Biochemist: A phenylalanine on one helix of our target, a DsrE-like protein, sits among several side chains of a 92-residue minibinder.

The target sequence is MKLLIRLHTPTEMASYEGCALALTLATFGHEVQLYLDAPVFGFLMQPNSRLQGMIQALELYDMPPAWLPDDVFSGWIAGMLPTDLATQLVLIPEEVNLQVFEQILTF

The starting binder is MSLKEEVEEVVDEVFEELGVSSEENAFLRFMLSLAISAMGEKVRELGDEVDKEELREAYKNHVKVMFGESTLVGKLLLRMVDKFIDREIAKQ

Structural biologist: That is target F28, touched by A35, A38 and M39 from binder helix 2, and Y59 and H62 from helix 3. All structures and binding outcomes here are computed, not measured. Each mutant is built on and compared with the baseline, the best design so far.

Biochemist: Take F to L at position 30 and M to F at position 39. Binder F30 rests on target Q103 and L105, and M39 on target F28. Is binding predicted to improve?

Structural biologist: No, it is far worse. No reliable pose emerges, and neither substitution can be blamed individually.

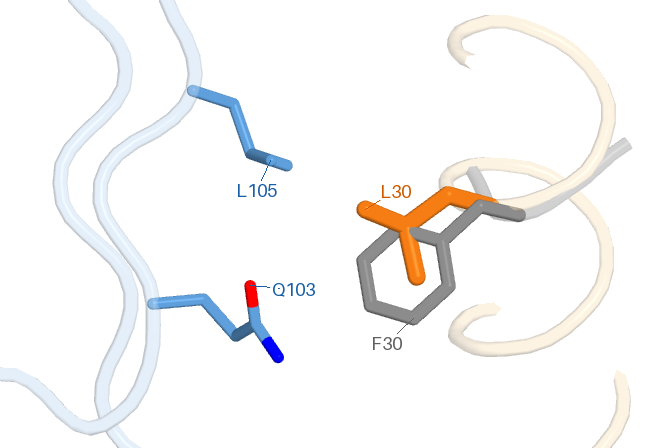
F to L at position 30 near target Q103 and L105, with the old side chain gray, the new one orange and target residues blue. In every panel, a dashed line is a polar contact in that particular model; the discussion ignores those that don't recur across predictions.

Biochemist: Binder V63, in helix 3, grazes target F28. Should V to K at position 63 keep, gain or lose binding?

Structural biologist: It is likely to lose a great deal, with no dependable pose. A long, charged side chain may fit poorly beside that ring.

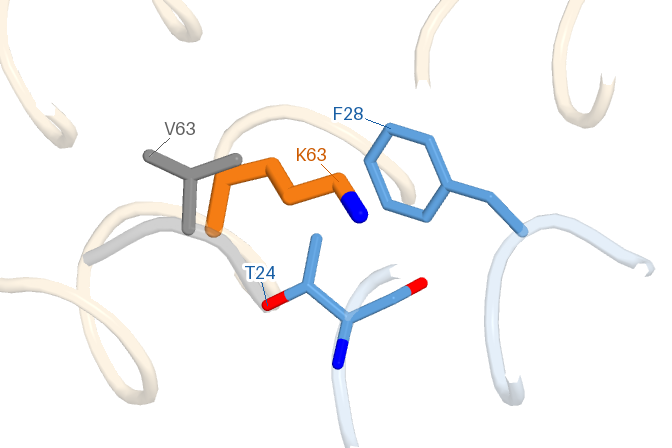
V to K at position 63, laid onto the earlier design's pose, with target T24 and F28.

Biochemist: Binder M31 lies against target L21, L25, L105 and F107, while G40 makes no steady contact. With M to R at position 31 and G to A at position 40, does the predicted hold differ?

Structural biologist: Yes, it holds on better and becomes the baseline. R31 keeps target L21 and F107 and hydrogen-bonds to the target's T106 backbone, while binder F27 leaves target L105 and F107. A40 stays off the target but might steady helix 2. Either substitution could be responsible.

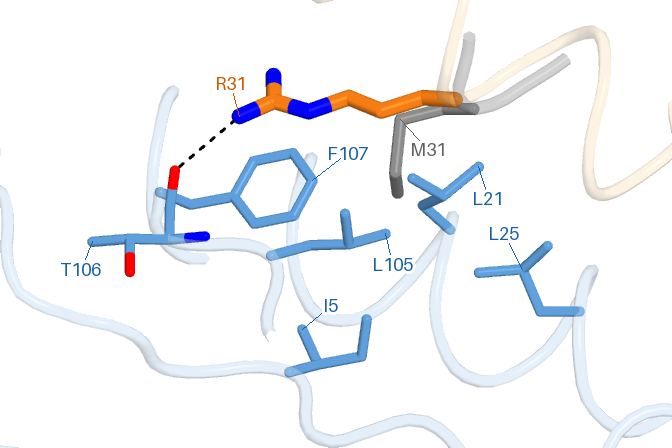
M to R at position 31, with target L21, L25, L105, T106 and F107.

Biochemist: Binder F27 now has no steady partner. Does F to Q at position 27 tighten the modelled grip?

Structural biologist: Seemingly yes, and Q27 joins the baseline. It has no steady partner either, so contacts don't explain the gain.

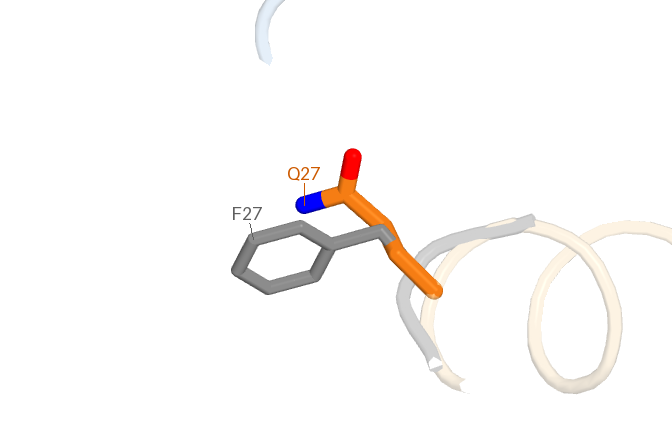
F to Q at position 27, with no target residue close enough to draw.

Biochemist: Binder F30 still touches target Q103. Is binding predicted to be better with F to H at position 30?

Structural biologist: No, about the same, so F30 stays. Histidine hydrogen-bonds to target Q103, perhaps an even trade for the lost packing.

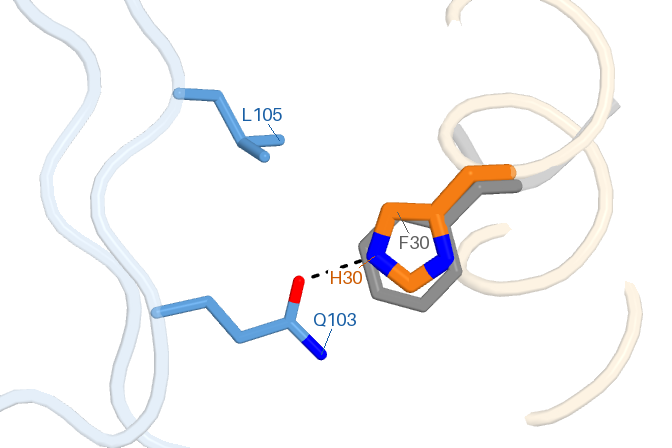
F to H at position 30, with target Q103 and L105.

Biochemist: Consider F to K at position 30 with R to V at position 31. Binder F30 meets target Q103; R31 meets target L21, F107 and the T106 backbone. What is expected of binding?

Structural biologist: A likely gain, and both enter the baseline. K30 hydrogen-bonds to target Q103 and leans on L105. V31 nestles against target L21, L25 and F107, and binder Q27 takes over the bond to the T106 backbone. Plausibly the hydrophobic and polar jobs are now better divided.

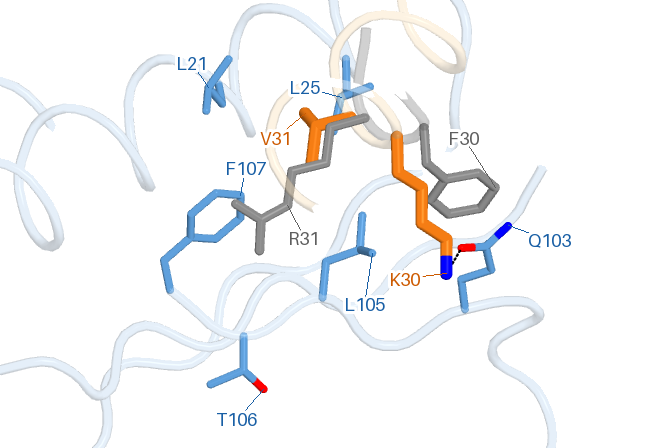
R to V at position 31 and F to K at position 30, with target L21, L25, Q103, L105, T106 and F107.

Biochemist: Binder L34 touches target M1 and L3, and its backbone bonds to target H30. Binder H62 touches target T24, T27 and F28, hydrogen-bonding to T24. Do L to Y at position 34 and H to M at position 62 alter the computed hold?

Structural biologist: Yes, it loses hold badly, with no trustworthy pose. Tyrosine may be too bulky, and methionine cannot replicate histidine's hydrogen bond, but the effects are inseparable here.

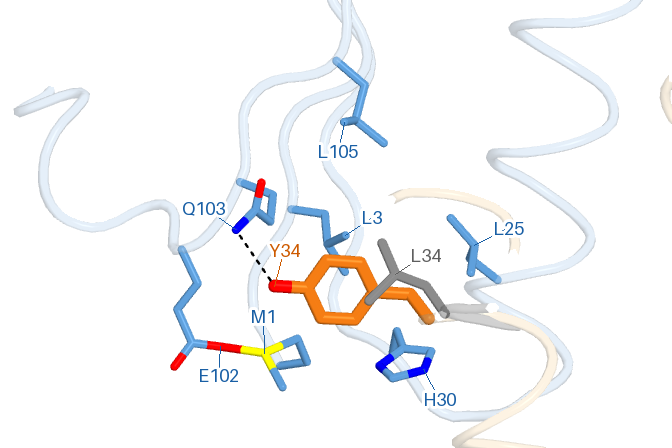
L to Y at position 34, with target M1, L3, L25, H30, Q103 and L105.

Biochemist: Binder V31 sits against target L21, L25 and F107. Does V to R at position 31 give a tighter predicted grip?

Structural biologist: Seemingly not; it loosens greatly. Arginine regains the bond to the target's T106 backbone, but binder Q27 loses it, and target L25 is no longer reached. Although arginine was part of an earlier gain, valine appears to suit this greasy patch much better in the present baseline.

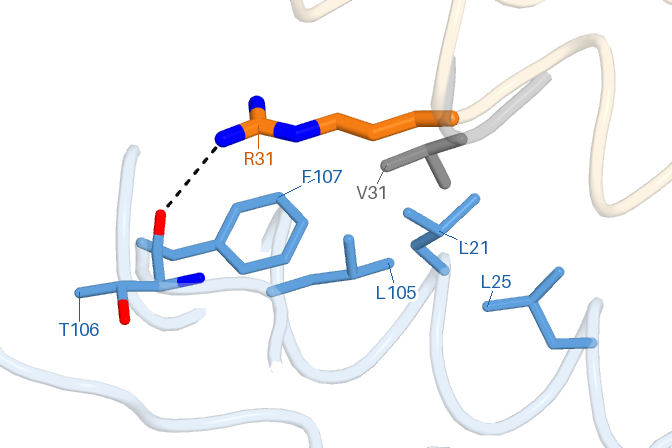
V to R at position 31, with target L21, L25, L105, T106 and F107.

Biochemist: Binder M39 touches target F28, and loop residue G68 has no steady contact. Do M to F at position 39 and G to K at position 68 improve predicted binding?

Structural biologist: No, it is worse. F39 still meets target F28, and K68 finds no partner. Contacts don't explain it; a stiffer side chain or a loop deprived of glycine might.

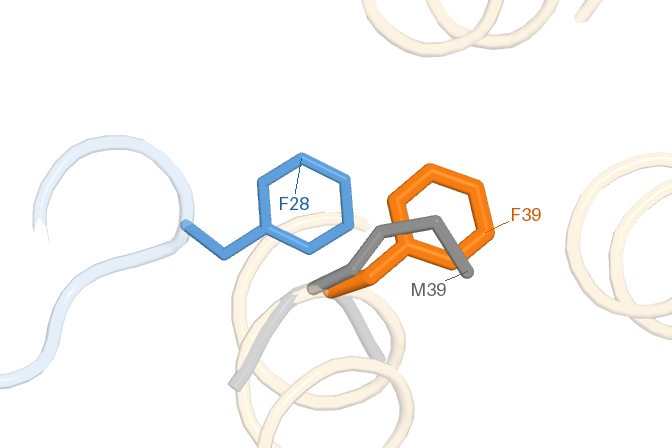
M to F at position 39, with target F28.

Biochemist: Binder A35 rests on target F28, and L77, in helix 4, brushes target T24. What is the forecast for A to D at position 35 with L to E at position 77?

Structural biologist: Likely a large loss of binding, and the pose is uncertain. Either carboxylate could be costly to bury where a nonpolar side chain sat.

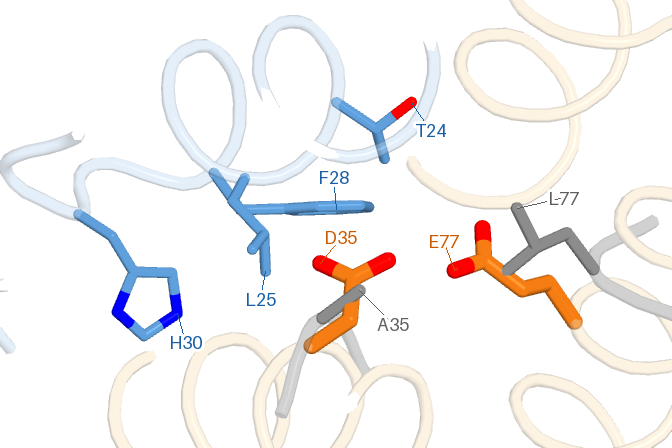
A to D at position 35 and L to E at position 77, with target T24, L25, F28 and H30.

Biochemist: If we swap V to F at position 31, where valine meets target L21, L25 and F107, does the modelled hold change?

Structural biologist: Yes, it weakens sharply. F31 keeps target L21 and L25 but loses F107. The rigid ring probably fits badly, however hydrophobic it is.

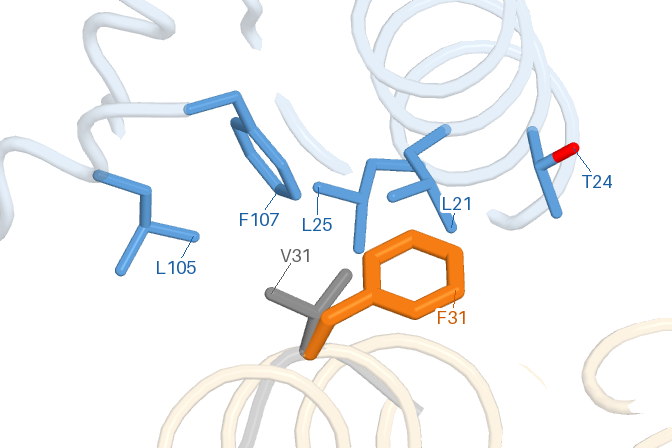
V to F at position 31, with target L21, T24, L25, L105 and F107.

Biochemist: Binder K30 bonds to target Q103 and leans on L105. Is K to R at position 30 expected to grip more tightly?

Structural biologist: Seemingly not; the grip stays similar, and K30 remains. Arginine only skims both residues, suggesting that lysine's contacts are not essential.

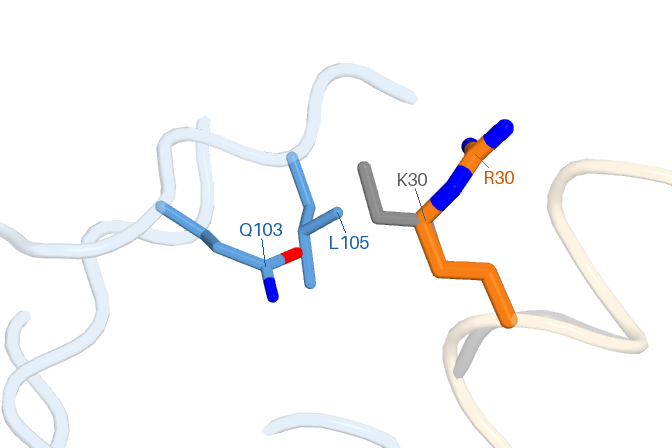
K to R at position 30, with target Q103 and L105.

Biochemist: Now V to A at position 31 and M to P at position 66. Binder V31 touches target L21, L25 and F107; M66 touches target A20, L23 and Y61, with a backbone bond to Y16. Is predicted binding better?

Structural biologist: No, about the same, so the baseline stands. A31 keeps only target L21, P66 loses only target Y61, and binder H62 lets go of target T24. Binder Q27 settles onto target L105 and F107, which may compensate.

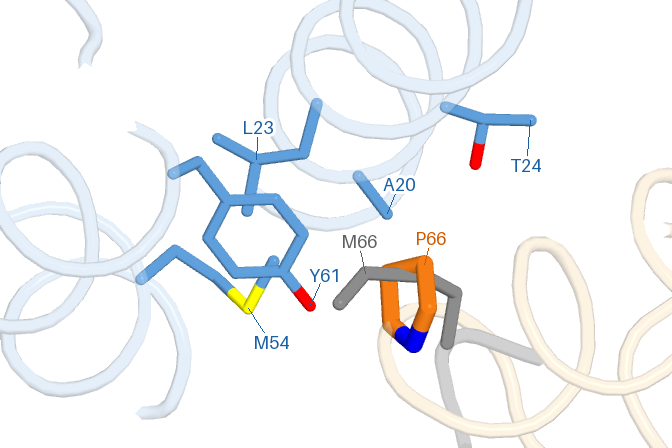
M to P at position 66, with target A20, L23, T24, M54 and Y61.

Biochemist: Binder V63 grazes target F28, and V73, in helix 4, grazes target E17 and L21. How should binding respond to V to L at position 63 plus V to Y at position 73?

Structural biologist: It is likely to fall steeply. Both larger residues press more fully on those same partners, but binder V31 loses target L25. Added bulk may wedge the binder out of place.

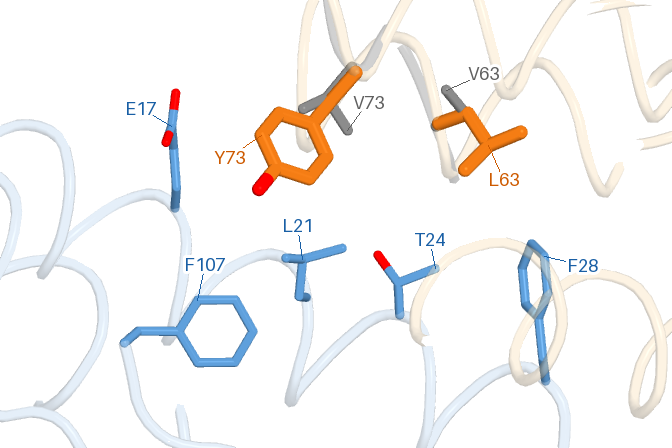
V to Y at position 73 and V to L at position 63, with target E17, L21, T24, F28 and F107.

Biochemist: Binder A38 touches target F28 and H30. Does A to R at position 38 shift the predicted hold?

Structural biologist: Yes, it loses hold. Arginine keeps both partners and adds target G29, with a hydrogen bond to its backbone. Perhaps confining a long, charged side chain against this loop costs more than the bond returns.

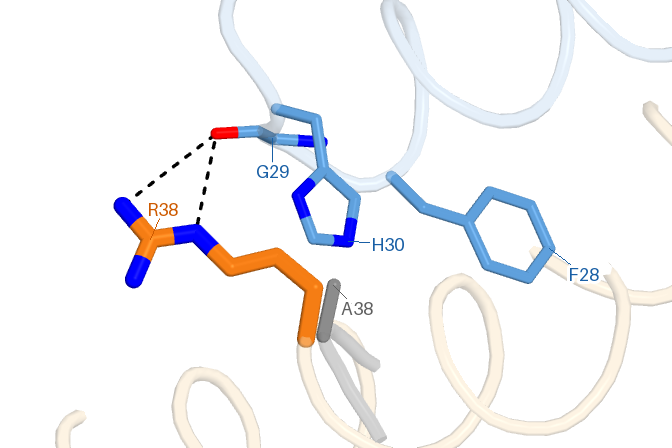
A to R at position 38, with target F28, G29 and H30.

Biochemist: Pair V to F at position 31 with A to L at position 38. Binder V31 meets target L21, L25 and F107, and A38 meets target F28 and H30. Is the computed grip tighter?

Structural biologist: Seemingly not; it is far looser, with no credible pose. F31 alone is already very damaging, so this says little about leucine.

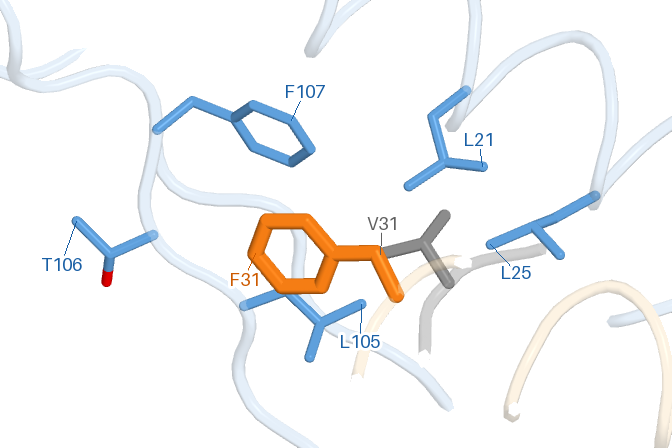
V to F at position 31, with target L21, L25, L105, T106 and F107.

Biochemist: Does V to W at position 31, replacing valine against target L21, L25 and F107, improve predicted binding?

Structural biologist: No, it is far worse. Tryptophan trades target L25 for L105, binder Q27 loses its bond to the target's T106 backbone, and binder F67 leaves target L21. A large side chain here seems to disturb its neighbours.

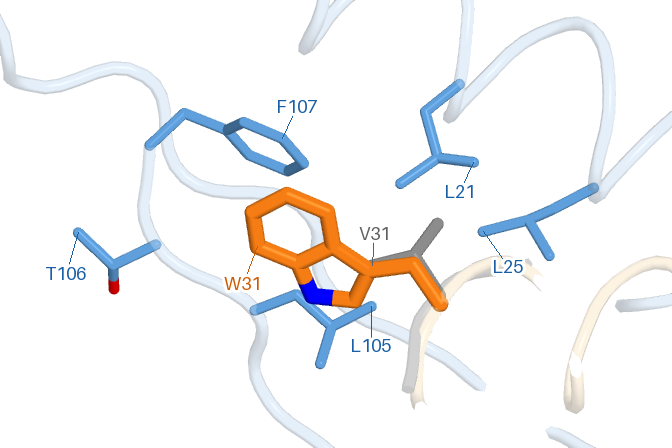
V to W at position 31, with target L21, L25, L105, T106 and F107.

Biochemist: Binder K30 bonds to target Q103 and touches L105. Should K to H at position 30 keep, gain or lose binding?

Structural biologist: It is likely to gain, and becomes the baseline. Histidine keeps the bond to target Q103 without touching L105, so contacts don't explain the improvement. Earlier it only matched phenylalanine, but that comparison had arginine next door.

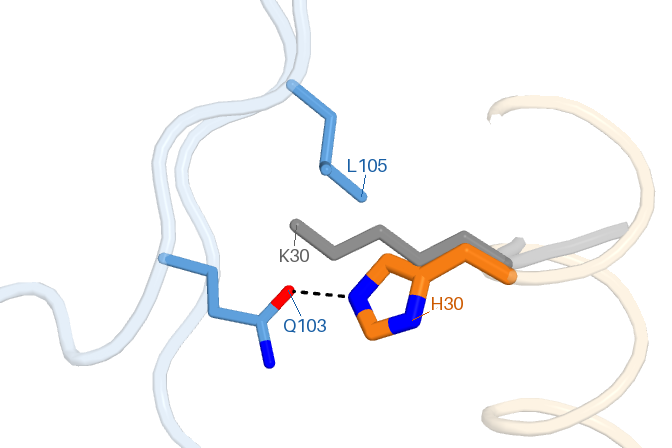
K to H at position 30, with target Q103 and L105.

Biochemist: Which design is best overall?

Structural biologist: That one, carrying Q27, H30, V31 and A40. It is predicted to bind far better than the start, with a confidently modelled interface.

Its sequence is MSLKEEVEEVVDEVFEELGVSSEENAQLRHVLSLAISAMAEKVRELGDEVDKEELREAYKNHVKVMFGESTLVGKLLLRMVDKFIDREIAKQ

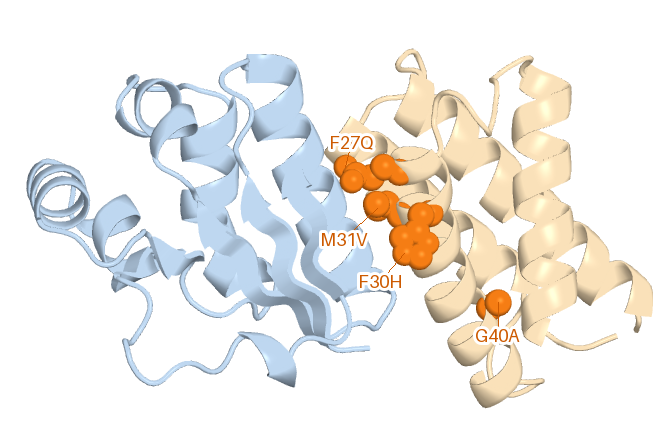
The final complex, with the target pale blue, the binder pale orange and side chains that differ from the start as orange spheres.

Biochemist: What does this target want from a binder?

Structural biologist: The predictions favor a compact hydrophobic residue at binder position 31, against target L21, L25 and F107. Valine does well and alanine is tolerated alongside P66, while phenylalanine, tryptophan and arginine fall far short of valine. Nearby, they favor polar Q27 and H30, bonding to the target's T106 backbone and Q103.

Around target F28, the favored design retains small A35 and A38, flexible M39, and the rings of Y59 and H62. Binder L34 covers target M1 and L3, while M66 and F67 cover the helix around target A20. Most of these are never varied alone, so their individual needs are less certain.

The predictions argue against lysine at 63, arginine at 38 and, more tentatively, other added charge or bulk around target F28. Extra contacts alone are no sign of better predicted binding.